The target was an ESAT-6-like protein from an unclassified Sarcina.

Target sequence: MKTAGQISMNYREAIQQARDLDTLADKVRSTANDKVEQSMQVLSSGWKGNNASEFLRKYGQLKQQILDSAKELNAIADDIRRTAKIVYDAEMAALRIAQTRKA

Starting binder: MSSSEDSEESSDPSADAEAARAQMRLIEEIYKELKEIAKPVLRRLPKAPRVHSPSHDTPDEESPSDRAQNIIRALRRIIRRFL

Predicted structure:
């Protein structure tokens, strides 16, 4: 049987895990985009022609795929927060029912 | 006497090869960096949220850790295609 303190601690741990995942998504978005954009500018300034244009188009596709993956990570963080609240509410309700029966 | 047999290098293939290597190094850096920044976060995610009453012993629920790990693997697979 969990105490209210244990239920609350489990909720706060889950919220922290969701925050860490959102921070990861931000790092994925920022590091890859900034490095991809920096690299595209360096390459485009020193390399020209049809082969360079093909690589730059592929880099644009890579940038978009990185952004999409970051959105998916954010969605997992949202799901963690939503599940944590459902579990918290259910466990607190069950605890209150158990305490009422003992009265 | 110098021999110039492979003169199919009509566009500057030495410059193209060098640019391709530079691109491969940049992509490889992104690939490694993504792994290193994800590793500590993925390790701390729960492998399965503790749902108190699973009705069946079916392993249908995918944990947040497994979902995030699958996203990072899929992204790294996409990046690897550019190598």

Every structure and binding effect described here was predicted by computation, not measured.

The predicted interface for Ala19Asn+Leu45Val was far worse than that of the parent sequence, initially the starting binder. Asn19 still lay against target Trp47, as the alanine had. In the binder's loop, Leu45 had rested on target Leu21, whereas the shorter valine only grazed target Gln17. That lost hydrophobic contact was a plausible cause, though the two changes were not separated.

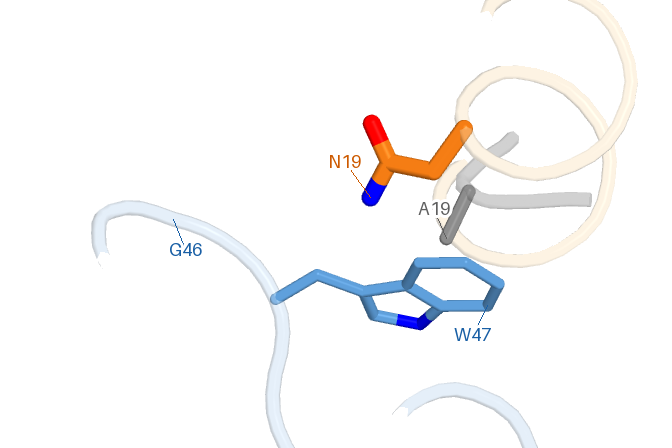
Ala19Asn beside target Gly46 and Trp47, with the old side chain gray, the new one orange and target residues blue. Each close-up shows one of several predicted models, with close polar atoms joined by dashes; only those that persist from model to model count as bonds in the text.

Logged Ile27Val+Ile78Asn. Predicted affinity improved, and this mutant became the parent sequence. Val27, in the first helix, kept isoleucine's contact with target Tyr59. Asn78, in the second, stayed against target Gln65, a polar neighbor that may suit an amide better than a hydrocarbon. Binder Gln23 also gained a hydrogen bond to target Ser39.

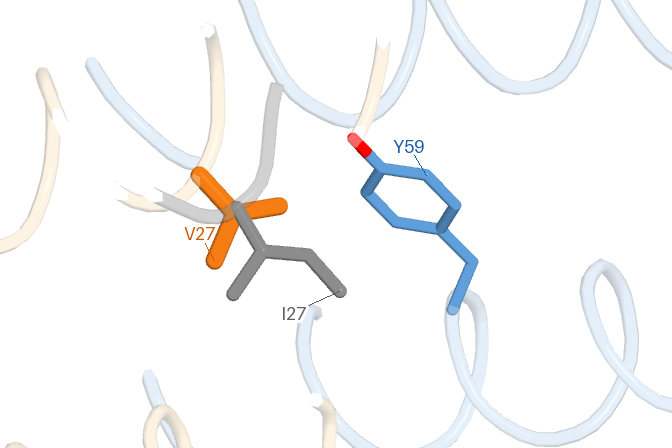
Ile27Val with target Tyr59.

The Ala19Met+Phe82Leu mutant was compared with the parent sequence. Its predicted binding was judged better, and both changes were carried forward. Where alanine had just brushed target Trp47, methionine lay against both Trp47 and Val42. Phe82 had covered target Phe55, Lys58, Tyr59 and Leu62, while leucine only skimmed Lys58 in this model. The extra hydrophobic contact at 19 may have outweighed that loss.

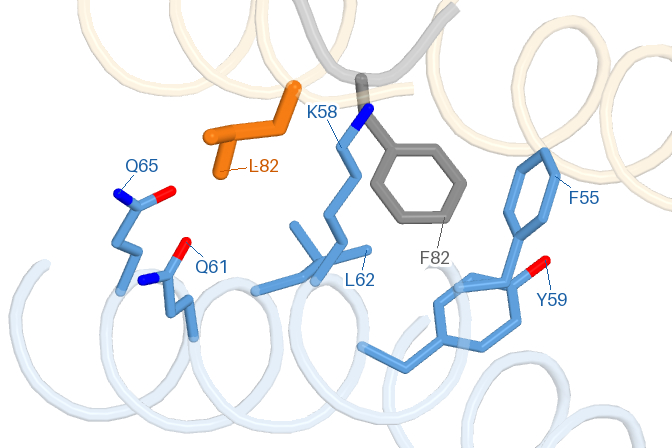
Phe82Leu with target Phe55, Lys58, Tyr59, Gln61, Leu62 and Gln65.

For Leu45Tyr+Leu75Arg, the modelled interface was far worse than the parent sequence's. The mutant could not be placed reliably on the target. Leu45 had touched target Leu21, and Leu75, in the second helix, had met target Gln65, Ile66 and Ser69. A bulky ring or a charge could have disrupted these sites.

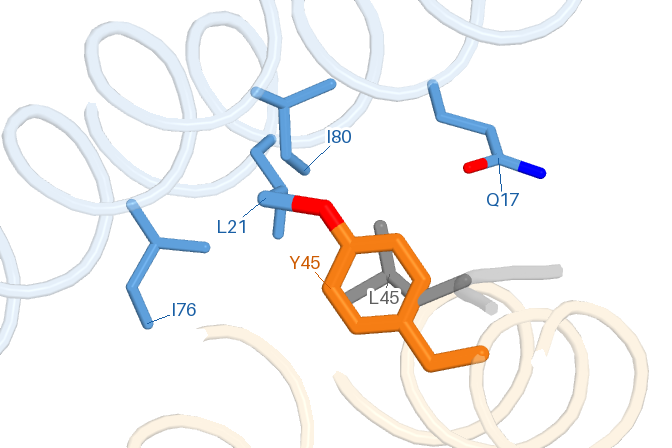
Leu45Tyr with target Gln17, Leu21, Ile76 and Ile80.

Logged Met19Asp+Ile71His. Computed affinity fell sharply. Asp19 remained by target Trp47 but lost Val42. In the second helix, Ile71 had spanned target Ser69, Glu72, Leu73 and Ile76; histidine hydrogen-bonded to Ser69 and kept Glu72 but left the two hydrophobic residues. Both changes traded nonpolar contact for polar groups, which the new bond apparently did not repay.

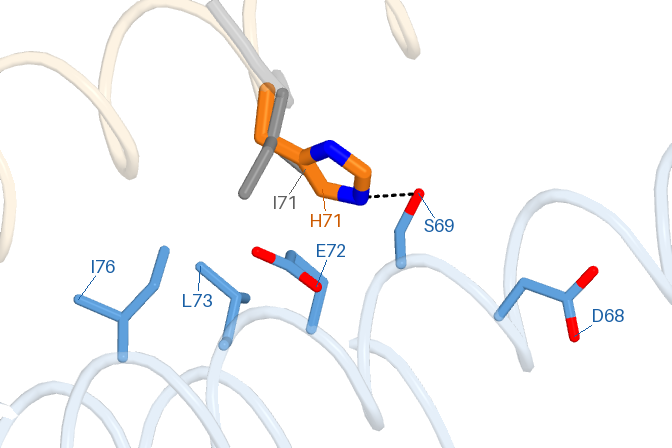
Ile71His with target Asp68, Ser69, Glu72, Leu73 and Ile76.

The His52Gln+Ile71Phe mutant was predicted to bind far worse than the parent sequence. Loop position 52 had no lasting target contact with either side chain, so suspicion fell on Phe71, which kept target Ser69 and Leu73 but lost Glu72 and Ile76. Together with the histidine result, this suggested that rings fitted poorly here, even hydrophobic ones.

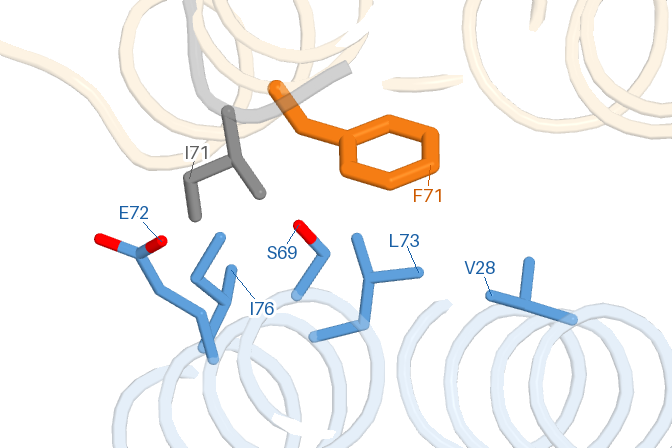
Ile71Phe with target Val28, Ser69, Glu72, Leu73 and Ile76.

The predicted interface for Leu26Tyr+Ala68Thr was better, making this the new parent sequence. In the first helix, Leu26 had touched target Lys35 and Ser39, and tyrosine kept only Ser39. In the second, Ala68 had hardly reached target Leu21, Leu73 and Ile76, whereas threonine settled against Leu21. Binder Leu34 also gained target Lys27 and Thr31. A closer fit there may have helped, though some contacts elsewhere were lost and neither change was tested alone.

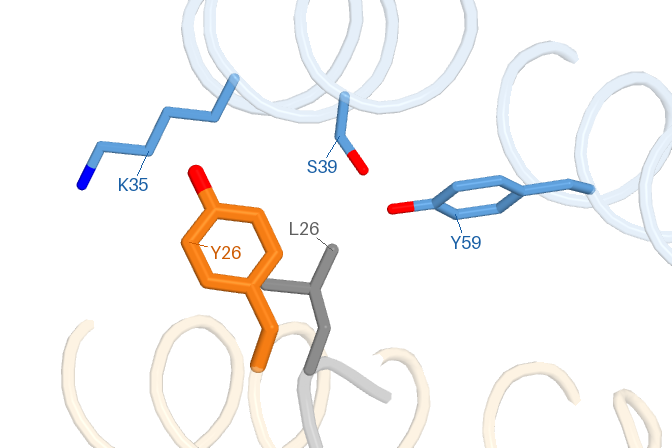
Leu26Tyr with target Lys35, Ser39 and Tyr59.

Logged Glu9Gly+Leu45Gln. Predicted affinity worsened greatly. Glu9, in the binder's N-terminal loop, had been clear of the target, and glycine only grazed target Lys48. Gln45 gave up leucine's contacts with target Gln17 and Leu21, suggesting that a polar amide could not replace the hydrocarbon there.

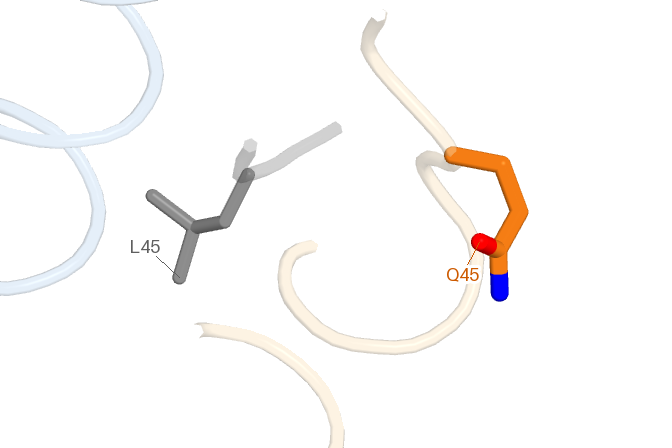
Leu45Gln, with the old binder laid onto the new pose and no target residue near enough to draw.

The Glu9Gly+Ala74Arg mutant was judged equivalent in predicted binding, and the parent sequence stayed. Ala74, in the second helix, had made no stable target contact. Arginine added a hydrogen bond to target Ser69 and a salt bridge to Glu72, perhaps too exposed to water to gain much. Gly9 again brushed target Lys48, and its tolerance here pointed to Gln45 as the previous mutant's problem.

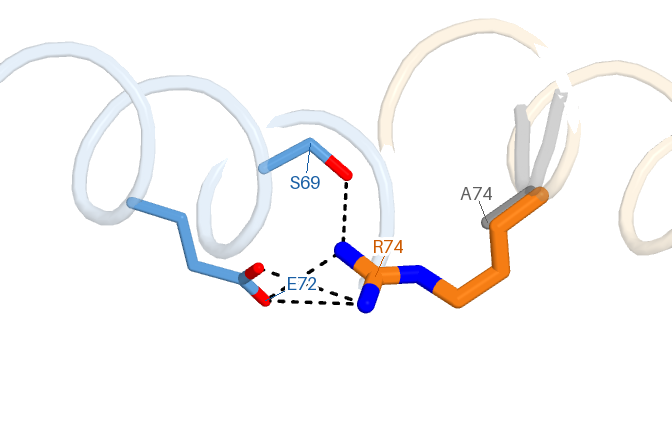
Ala74Arg with target Ser69 and Glu72.

For Gln23Gly+Val41Glu, the computed interface was worse, and the binder shifted on the target. Both positions lay in the first helix. Gln23 had hydrogen-bonded to target Ser39 and leaned on Leu43 and Phe55; glycine lost the bond and scarcely reached the other two. Glu41 lost valine's contacts with target Asp20 and Leu21. Either loss could have mattered.

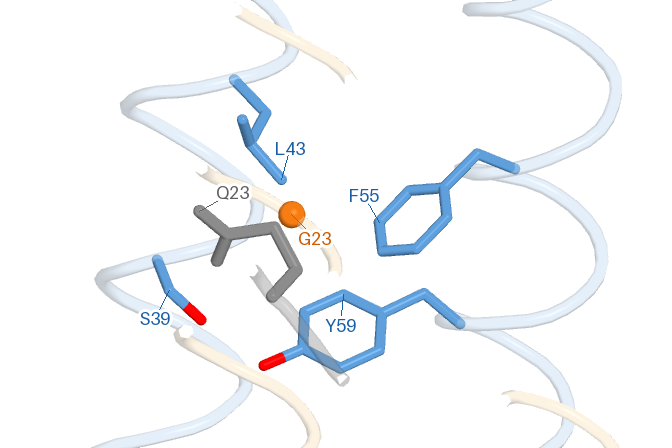
Gln23Gly with target Ser39, Leu43, Phe55 and Tyr59.

Logged Glu8Asp+Ser11Leu. Predicted affinity was maintained, and neither change was kept. Asp8 came lightly against target Asn50, while Leu11 lost serine's faint contacts with target Lys48 and Asn51. This stretch of loop seemed to contribute little.

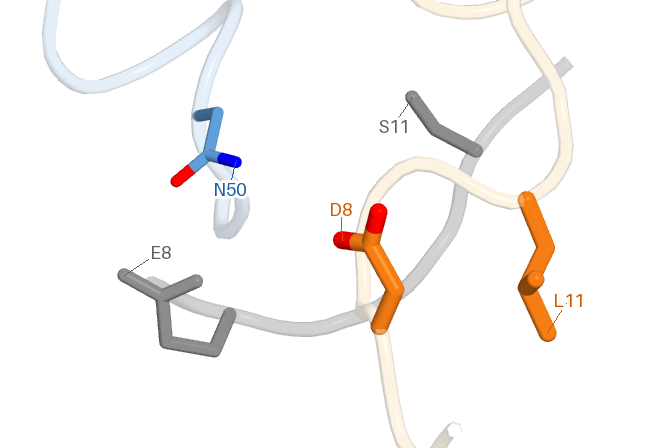
Glu8Asp+Ser11Leu near target Asn50, with the old binder laid onto the new pose.

The Glu8Asp+Leu75Met mutant was judged about equal to the parent sequence in modelled binding and was not adopted. Position 8 stayed away from the target. Met75 kept target Ser69 and exchanged Ile66 for Val28, so one hydrophobic partner apparently stood in for another.

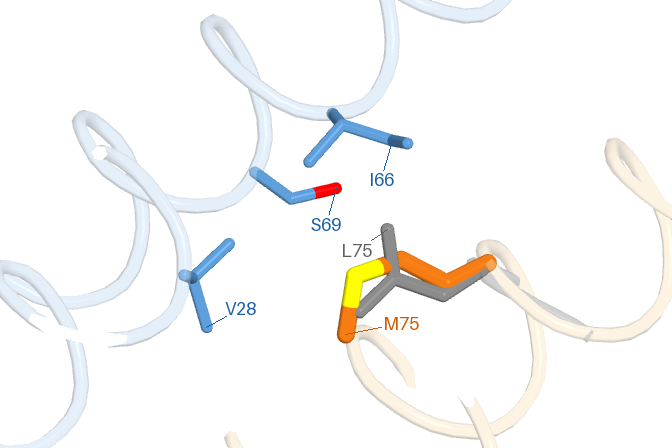
Leu75Met with target Val28, Ile66 and Ser69.

The predicted interface for Pro13Val+Val41Glu was far worse. Neither proline nor valine at 13, early in the first helix, engaged the target. Glu41 lost target Leu21 and brought its negative charge close to target Asp20, while binder Thr68 also left Leu21. Both Glu41 mutants had fared badly, consistent with repulsion from Asp20 and the loss of a hydrophobic contact.

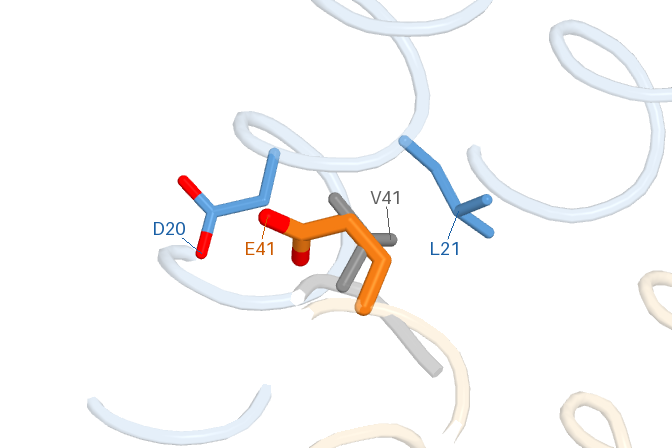
Val41Glu with target Asp20 and Leu21.

Logged Glu8Ala+Ile71Val. Computed affinity held level, and the parent sequence was retained. Position 8 again made no lasting contact. Val71 preserved isoleucine's contacts with target Ser69, Glu72 and Leu73, although binder Asn78 lost a hydrogen bond to target Gln65. A smaller branched side chain seemed to fit where rings had not.

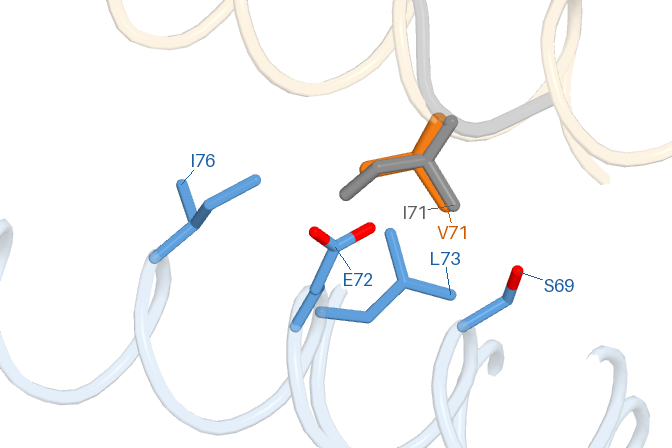
Ile71Val with target Ser69, Glu72, Leu73 and Ile76.

The Pro46Arg+Leu75Met mutant was predicted to bind about as well as the parent sequence and was set aside. Loop residue Pro46 had only brushed target Gln17, so little was lost when arginine made no contact. Met75 repeated its swap of target Ile66 for Val28.

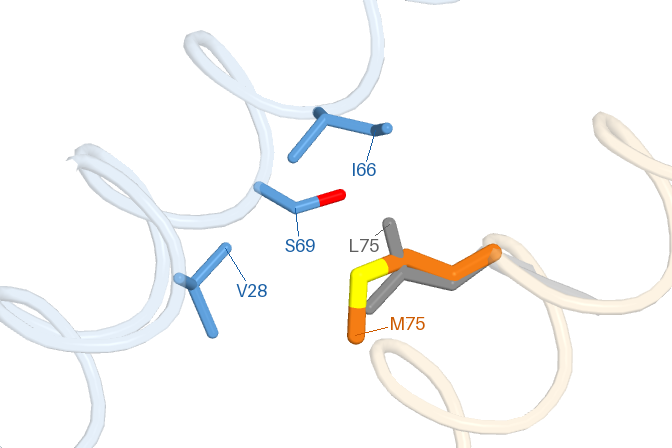
Leu75Met with target Val28, Ile66 and Ser69.

For Ile72Thr+Ile79Val, the modelled interface was far worse, with no dependable binding arrangement. In the second helix, Ile72 had lightly touched target Leu24, and Ile79 had rested on Leu62. Both changes removed hydrophobic bulk, which might have loosened the interface or the binder's own fold; the contacts could not say which.

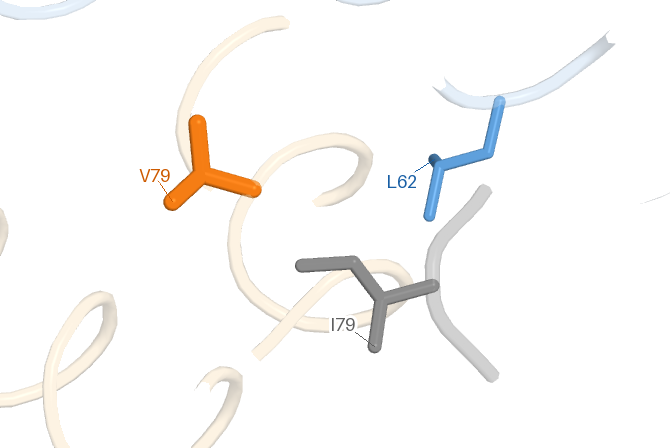
Ile79Val near target Leu62, with the mutant laid onto the earlier design's pose.

Logged Val27Ser+Leu75Arg. Predicted affinity dropped steeply, and again the binder's placement was uncertain. Val27 had lain against target Tyr59, and Leu75 against Ile66 and Ser69. Arg75 had now appeared in two such mutants while methionine was tolerated, suggesting that this site needed a nonpolar residue. The polar Ser27 may have contributed too.

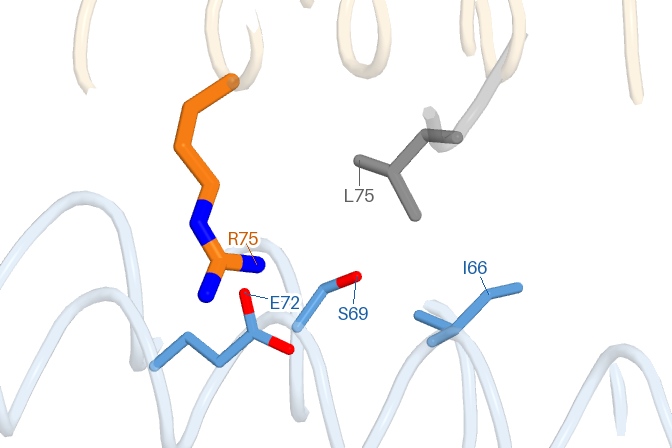
Leu75Arg near target Ile66, Ser69 and Glu72, with the mutant laid onto the earlier design's pose.

The Ala20Gly+Ile71Val mutant was judged worse in predicted binding. Val71 kept the same target contacts and had been tolerated before, making Gly20 the likelier cause. Alanine's methyl group had met target Phe55, whereas glycine, which also tends to destabilize helices, only grazed Trp47. Nearby, binder Gln23 lost its hydrogen bond to target Ser39.

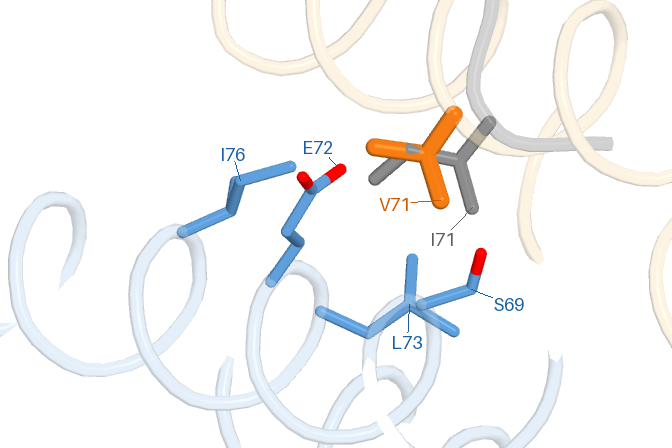
Ile71Val with target Ser69, Glu72, Leu73 and Ile76.

The best design carried Ala19Met+Leu26Tyr+Ile27Val+Ala68Thr+Ile78Asn+Phe82Leu. It was predicted to bind far better than the starting binder, with a confidently modelled interface in which Leu82 did reach target Phe55, Lys58, Tyr59 and Leu62.

Final sequence: MSSSEDSEESSDPSADAEMARAQMRYVEEIYKELKEIAKPVLRRLPKAPRVHSPSHDTPDEESPSDRTQNIIRALRRNIRRLL

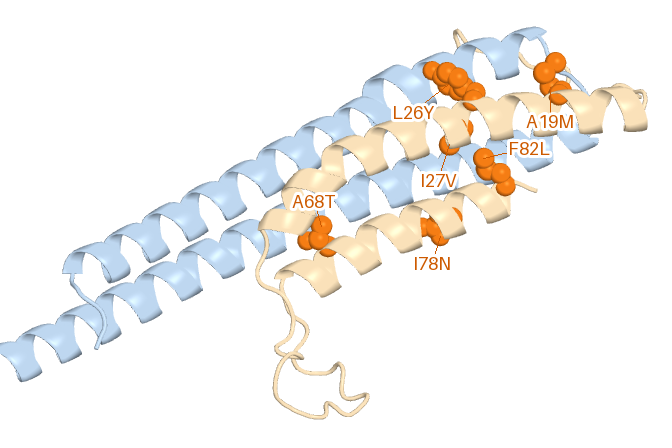
The final complex, with the target pale blue, the binder pale orange and side chains differing from the start shown as orange spheres.

Overall, the predictions favored two binder helices presenting mostly nonpolar side chains to this target. On the first, Met19, Ala20 and Val27 covered target Leu43, Trp47, Phe55 and Tyr59, with Leu34 against target Val28. Val41, Leu45 and Thr68 gathered around target Leu21. On the second, the models favored isoleucine or valine at 71, leucine or methionine at 75, and retaining Ile72 and Ile79.

Polar partners completed the predicted interface: binder Asp16 with target Trp47 and Asn51, Gln23 with Ser39, Glu33 with Lys35, Arg67 with Asp79, and Asn78 with Gln65. An added salt bridge from position 74 brought no evident gain, and loop positions 8, 9, 11 and 46 were permissive. Although changes always came in pairs, the predictions argued against Asn or Asp at 19, glycine at 20 or 23, a negative charge at 41, Val, Tyr or Gln at 45, rings at 71 and arginine at 75.